Engineer: The target is a putative pre-16S rRNA nuclease from Gammaproteobacteria: MTTQTQTALGFDYGRKRIGIAIGQTLTQTARALNILPARDGKPQWHEVEKLIREWRPDLLIVGLPLHMDGSEHQITIEARRFSRQLEGRYRLPVILQDERLSSWAVEQALKTSPKTETSGKIDHLSAQLIVQDWLQTQTTKEDDE

The starting minibinder is: SEEEADLAKLRGLPEQFVGVVSILQNAKLSRRERRQYERRLVSLWNMIGALEELIEARREARRRAQ

This is the structural model for those sequences.
Amino acid sequence: MTTQTQTALGFDYGRKRIGIAIGQTLTQTARALNILPARDGKPQWHEVEKLIREWRPDLLIVGLPLHMDGSEHQITIEARRFSRQLEGRYRLPVILQDERLSSWAVEQALKTSPKTETSGKIDHLSAQLIVQDWLQTQTTKEDDE
Amino acid sequence: SEEEADLAKLRGLPEQFVGVVSILQNAKLSRRERRQYERRLVSLWNMIGALEELIEARREARRRAQ
Repeated sequence: MTTQTQTALGFDYGRKRIGIAIGQTLTQTARALNILPARDGKPQWHEVEKLIREWRPDLLIVGLPLHMDGSEHQITIEARRFSRQLEGRYRLPVILQDERLSSWAVEQALKTSPKTETSGKIDHLSAQLIVQDWLQTQTTKEDDE
Repeated sequence: SEEEADLAKLRGLPEQFVGVVSILQNAKLSRRERRQYERRLVSLWNMIGALEELIEARREARRRAQ
């Protein structure tokens, strides 16, 4: 069975909010899906389960918010814990996606513009960008036989 | 109302999308059949996005009118 047609749910973990996006390998696009409140880092698991039942993803993606030098912060530790909880609860593969690539891509885009709006407008798109970056890694593996 | 109709249509689309994904993953399909389901998947994906955008735009317009 080929796995070219896969659906992924991505998560931008935060202590107050968790951003969720969905991606499809056939369309090579991601869409922001929902933002769920979290209480001191504790997710609303019934809402996460509802989205997983609705969309039946083949895998899950969690953004990994590292410092630019690759070191971990407290939120990084919590994001790793969240990914383990997802795997334990739903028995789906969970991929940790390095968010430095997303920040780097945004920074590159800002370099082509004089400066403009503050970067704060990106927060509502963070989960979408996490999934979009993962989708791009899938196309580069296609050439190795 | 228009919003109720759009919400009802949107509510059923994820199930159809998931069904088409399952067919593409699990069924034995001819090349022609596979392309037909692939086109349907793309259409469902775009329709979901367009309906979500339409519903949000209508809600925003209502908030401003109040």

Analyst: None of these binders has been made or tested, so all structures and binding effects are predictions.

Engineer: Does the binder substitution pair L41A+W45H raise, lower or preserve binding?

Analyst: It lowers predicted binding sharply. In the parent, our best design so far, L41 rests against target Q24 and L26. Binder W45 lies against target I22, G23, Q24, T27, A30 and R31, and hydrogen-bonds to T27 and T29. The variant has no reliable pose. Both replacements are smaller and probably bury less surface, but their effects can't be separated.

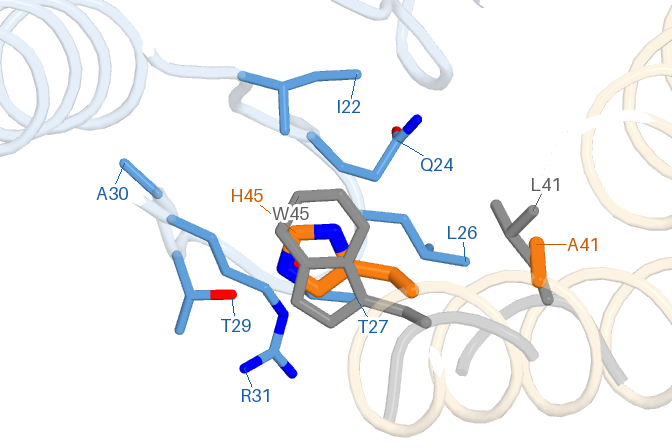
L41A+W45H overlaid on the parent's pose, with old side chains gray, new ones orange and target residues, including Q24, L26 and T27, blue. Only one of the repeated predictions is pictured each time, with dashes for its possible hydrogen bonds; a bond that most other predictions lack is treated as absent in the text.

Engineer: Is the interaction likely to be reinforced by L24D+E38W?

Analyst: No, it is likely to be badly undermined. The parent's L24 touches target T5, and its E38 touches target L26. The variant can't be placed with confidence. A charge replacing a nonpolar contact could be responsible, as could a bulky ring replacing a flexible chain.

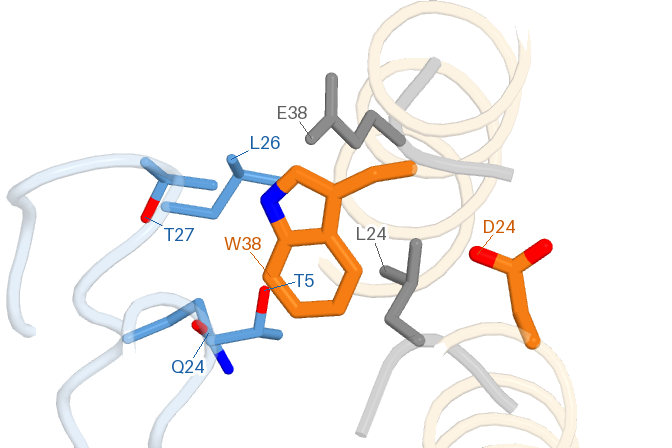
L24D+E38W overlaid on the parent's pose, near target T5 and L26.

Engineer: What is the binding consequence of S22D+V42T?

Analyst: None, to judge by the prediction. Neither serine nor aspartate at binder position 22 keeps a target contact, and threonine at 42 only grazes target L26 and T27, as valine does. The parent stays.

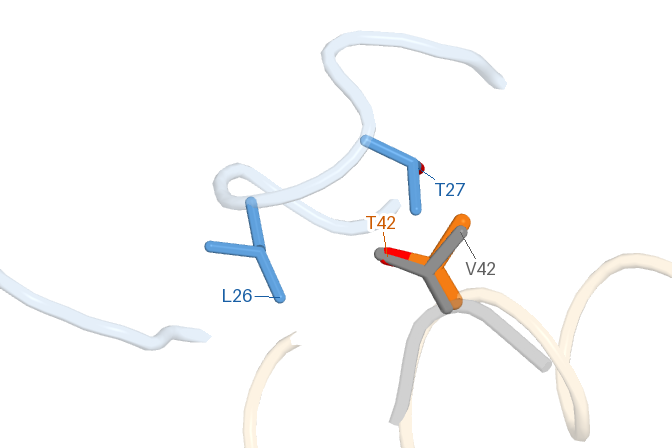
V42T beside target L26 and T27.

Engineer: Assume Q25N+W45T is introduced. Is binding predicted to drop?

Analyst: Yes, it's predicted to drop steeply, with no dependable pose. Binder Q25 hydrogen-bonds to target D58 and the backbone of T5, and the shorter asparagine may not reach them. Threonine also offers far less surface than binder W45. Either loss could matter.

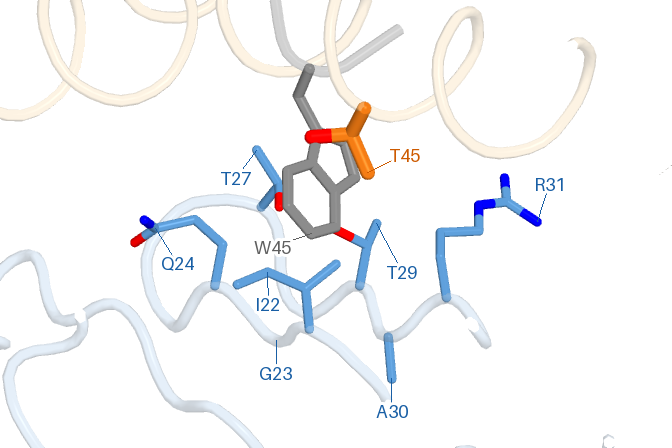
W45T with target I22, Q24, T27, T29 and R31.

Engineer: Does P14F+V42L raise, lower or preserve binding?

Analyst: It greatly lowers modelled binding. Binder P14 sits against target E54 and W55, while binder V42 is peripheral. Both side chains grow, so crowding is possible, but the variant's placement is too uncertain to show it.

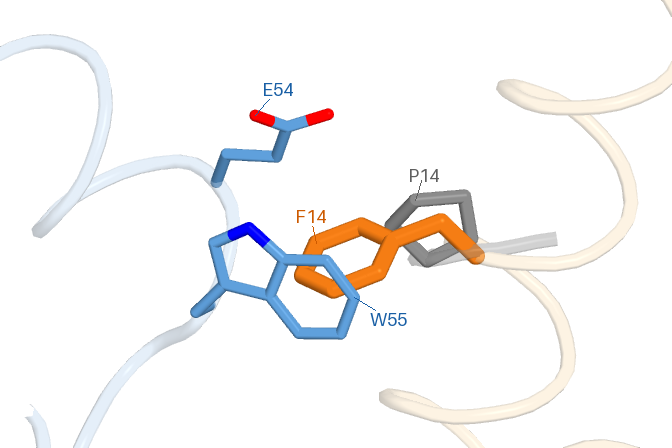
P14F overlaid on the parent's pose, beside target E54 and W55.

Engineer: Is L41Y+I48V likely to reinforce the interaction?

Analyst: No, it is expected to weaken it severely, and no clear pose emerges. On the binder's second helix, L41 meets target Q24 and L26, and I48 meets target W55. Tyrosine may be too large for the leucine's space, while valine may fall short of the target's ring.

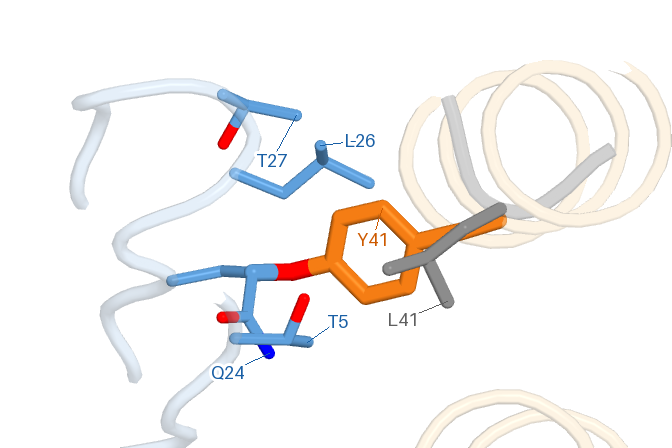
L41Y with target T5, Q24, L26 and T27.

Engineer: How would you sum up the effect of V42L alone?

Analyst: Neutral, in the prediction. Leucine settles against target T27, which valine only brushes, but the closer contact brings no clear gain and isn't kept. This suggests that the earlier P14F+V42L loss comes from P14F, alone or in combination.

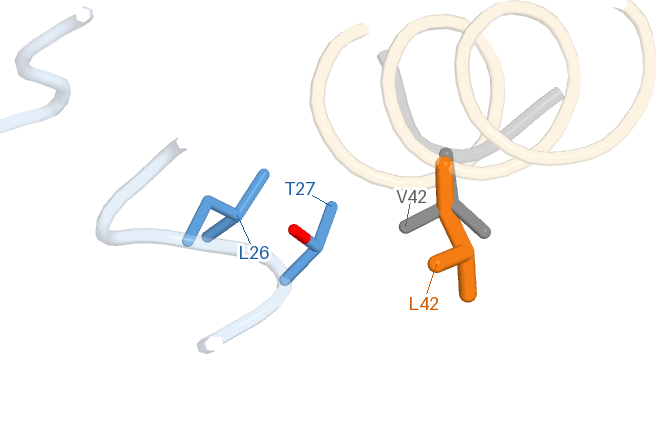
V42L beside target L26 and T27.

Engineer: Suppose the binder carries F17N. Is binding predicted to drop?

Analyst: Yes, it's predicted to drop. F17, on the first helix, presses against target Q24 and W55, whereas asparagine only skims W55. A small polar amide apparently can't replace the ring's broad nonpolar face.

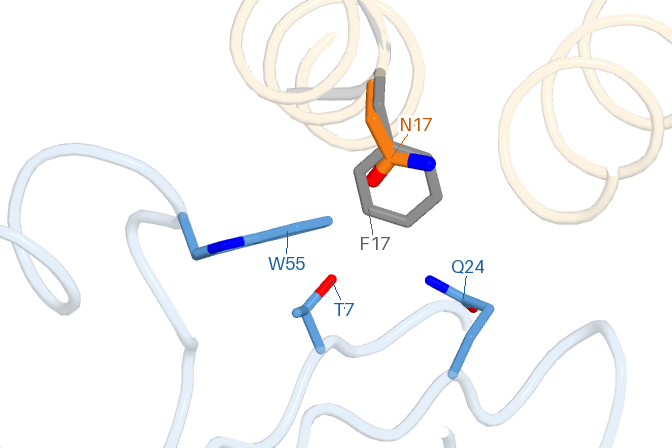
F17N with target T7, Q24 and W55.

Engineer: Does A27Q raise, lower or preserve binding?

Analyst: It roughly preserves predicted binding. This position lies in the binder's loop, where neither residue makes lasting contact with the target. The parent is unchanged.

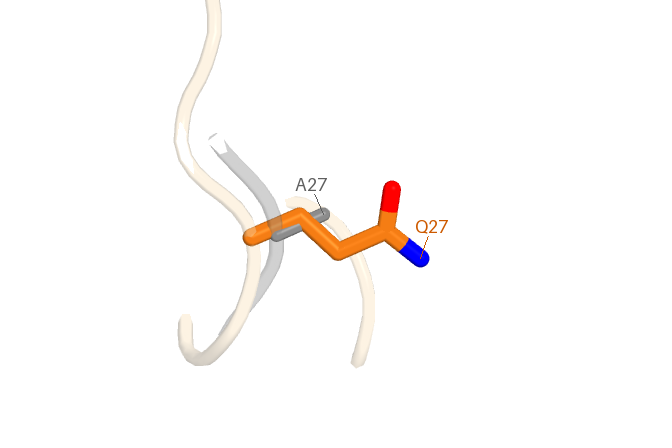
A27Q, with no target residue near enough to draw.

Engineer: Is the interaction likely to be reinforced by Q25R?

Analyst: No, it is predicted to be strongly undermined. Arginine keeps the hydrogen bond to the target's T5 backbone and forms a salt bridge with target D58, where glutamine makes a hydrogen bond. Those contacts look favorable and don't explain the loss. Arginine's length or the cost of partly burying its charge might contribute.

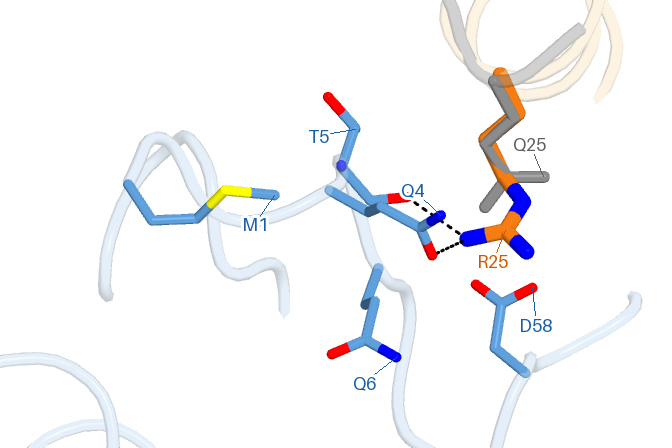
Q25R with target Q4, T5, Q6 and D58.

Engineer: Briefly, what is the consequence of Q25Y?

Analyst: A large predicted decline, with no trustworthy pose. Glutamine's amide can both donate and accept hydrogen bonds, and here it links target T5 and D58. A rigid tyrosine ring probably can't reproduce that geometry.

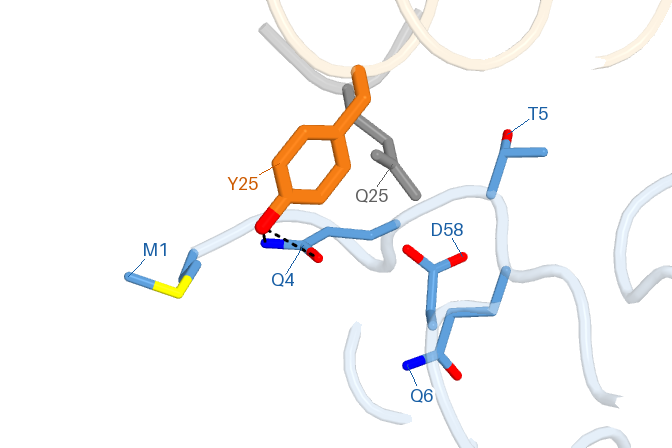
Q25Y with target Q4, T5, Q6 and D58.

Engineer: Assume R11A+E53A is introduced. Is binding predicted to drop?

Analyst: No, it's predicted to rise, and this variant becomes the parent. Neither binder position, 11 on the first helix or 53 on the second, holds a target contact before or after, so contacts don't account for the gain. Alanine favors helices and might steady the fold, but neither substitution can be credited individually.

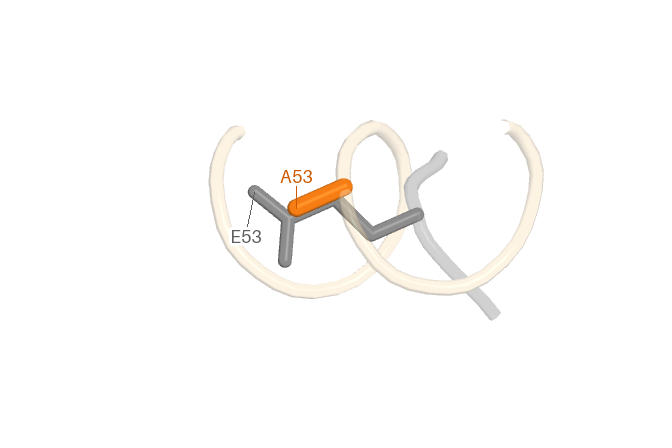
E53A, with no target residue near enough to draw.

Engineer: Does P14I raise, lower or preserve binding?

Analyst: It raises computed binding and is carried forward with the two alanines. Isoleucine touches the same target residues as proline, E54 and W55. It may fit them better, or help the first helix by restoring the backbone NH that proline lacks. Phenylalanine restores that too, yet fares badly in its paired round, so side-chain shape probably matters.

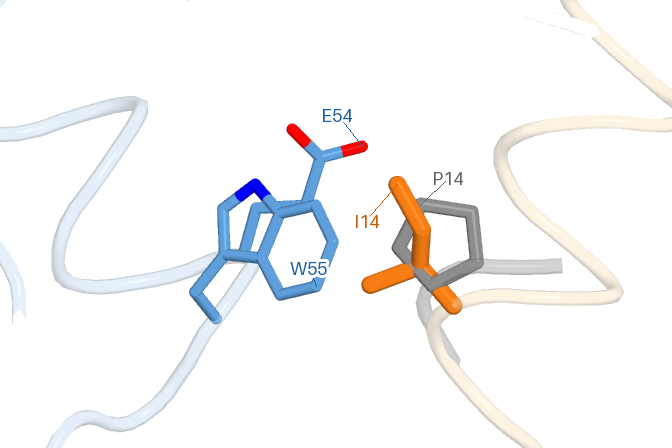
P14I beside target E54 and W55.

Engineer: Is W45Y+G49W likely to reinforce the interaction?

Analyst: No, a major loss is predicted, and the pose is unresolved. In this parent, W45 covers target I22, G23, Q24, T27 and R31, hydrogen-bonds to T27 and T29, and has a backbone hydrogen bond with R31. Tyrosine, though aromatic, may not match that network. Binder G49 just reaches target R31, so tryptophan there could also crowd the interface.

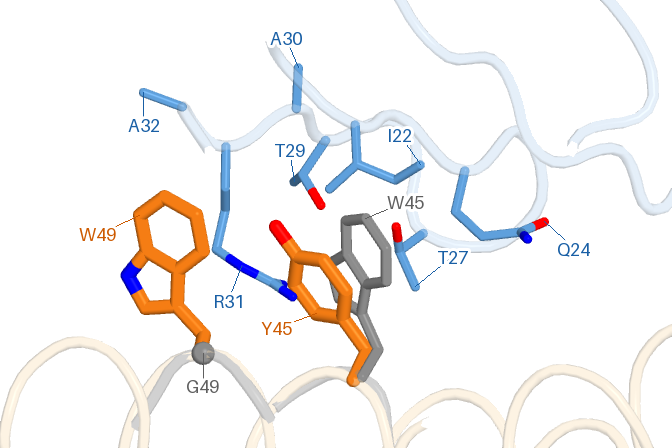
W45Y+G49W overlaid on the parent's pose, near target T27, T29 and R31.

Engineer: What does W45I do to binding?

Analyst: A steep decline is predicted, with no credible pose. This round isolates binder position 45 and suggests that being hydrophobic isn't enough there. Isoleucine has neither tryptophan's wide, flat ring nor its side-chain hydrogen-bond donor.

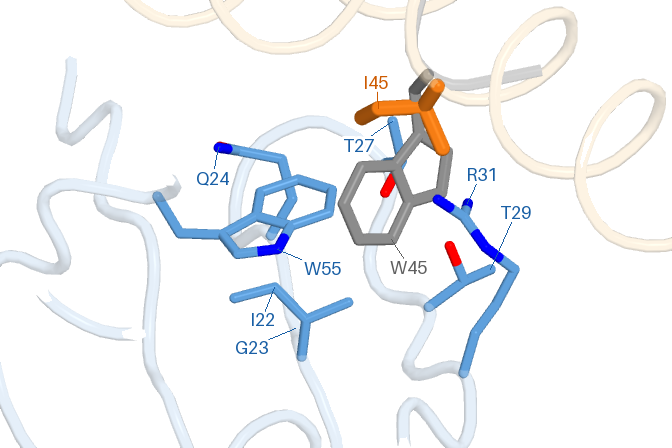
W45I overlaid on the parent's pose, near target I22, G23, Q24, T27 and R31.

Engineer: With L41Y+E52I, is binding predicted to drop?

Analyst: Yes, it's predicted to drop a long way, leaving the pose uncertain. The parent's E52 now forms a salt bridge with target R31, which isoleucine cannot make. Tyrosine at binder position 41 may again fit poorly against target Q24 and L26, so the cause is ambiguous.

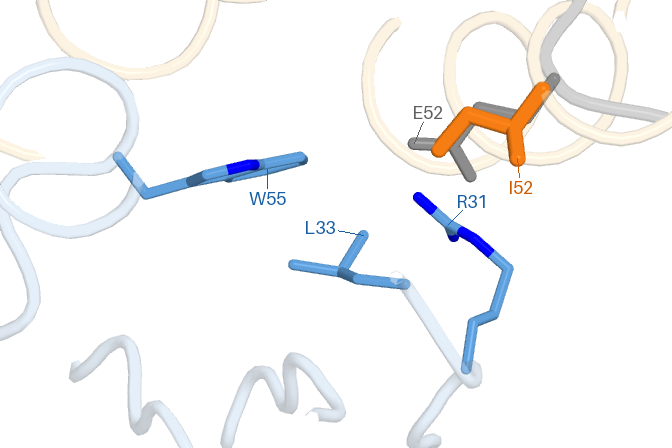
E52I overlaid on the parent's pose, near target R31, L33 and W55.

Engineer: Does L41F+E52W raise, lower or preserve binding?

Analyst: It lowers predicted binding drastically, again without a settled pose. Tryptophan removes the charge that pairs with target R31, and phenylalanine replaces the leucine against target Q24 and L26. Every aromatic tried at binder position 41 accompanies a large loss, which hints at limited room, but each comes with a second substitution.

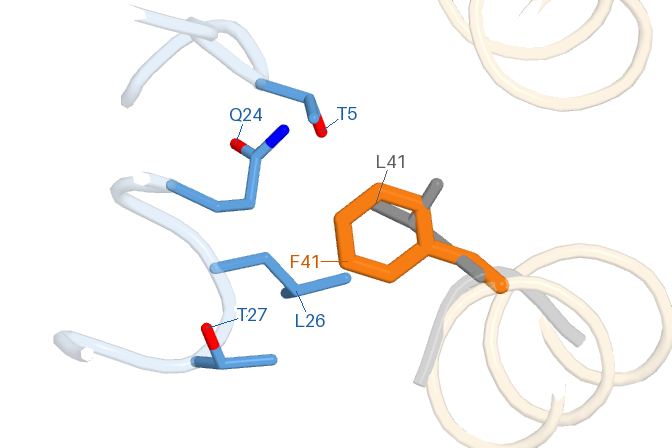
L41F with target T5, Q24, L26 and T27.

Engineer: Which design is best overall?

Analyst: The one carrying R11A+P14I+E53A, which is predicted to bind far better than the start and has a confidently modelled interface: SEEEADLAKLAGLIEQFVGVVSILQNAKLSRRERRQYERRLVSLWNMIGALEALIEARREARRRAQ

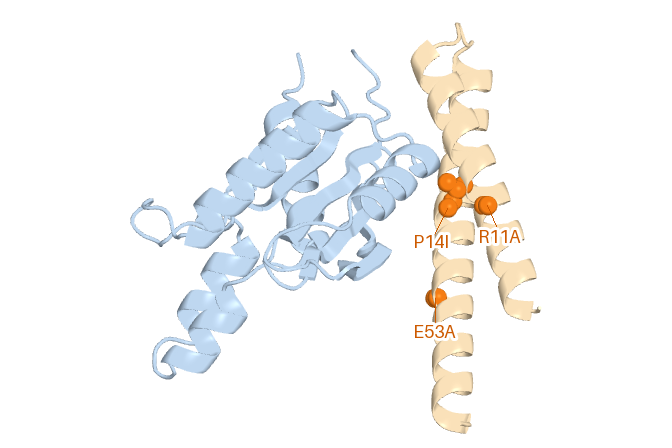
The final complex, with the target pale blue, the binder pale orange and the side chains of R11A+P14I+E53A as orange spheres.

Engineer: What does this target want from a binder?

Analyst: The predictions favor tryptophan at binder position 45, spanning target I22 to Q24, T27 and R31 and hydrogen-bonding to T27 and T29. They also favor glutamine at binder position 25, linking the target's T5 backbone and D58. Around target W55 they favor a nonpolar cluster of binder I14, F17, V18 and I48, with direct support for isoleucine over proline at 14 and phenylalanine over asparagine at 17.

Binder L41 against target Q24 and L26, binder E52 opposite target R31, and binder L24 and E38 beside target T5 and L26 all seem worth keeping, though they are only changed in pairs. Away from the interface, alanines at binder positions 11 and 53 are favored together.

The predictions argue against shrinking binder W45 or F17, putting arginine or tyrosine at 25 and, less certainly, placing aromatic rings at 14 or 41. An added contact or salt bridge doesn't by itself mean better predicted binding.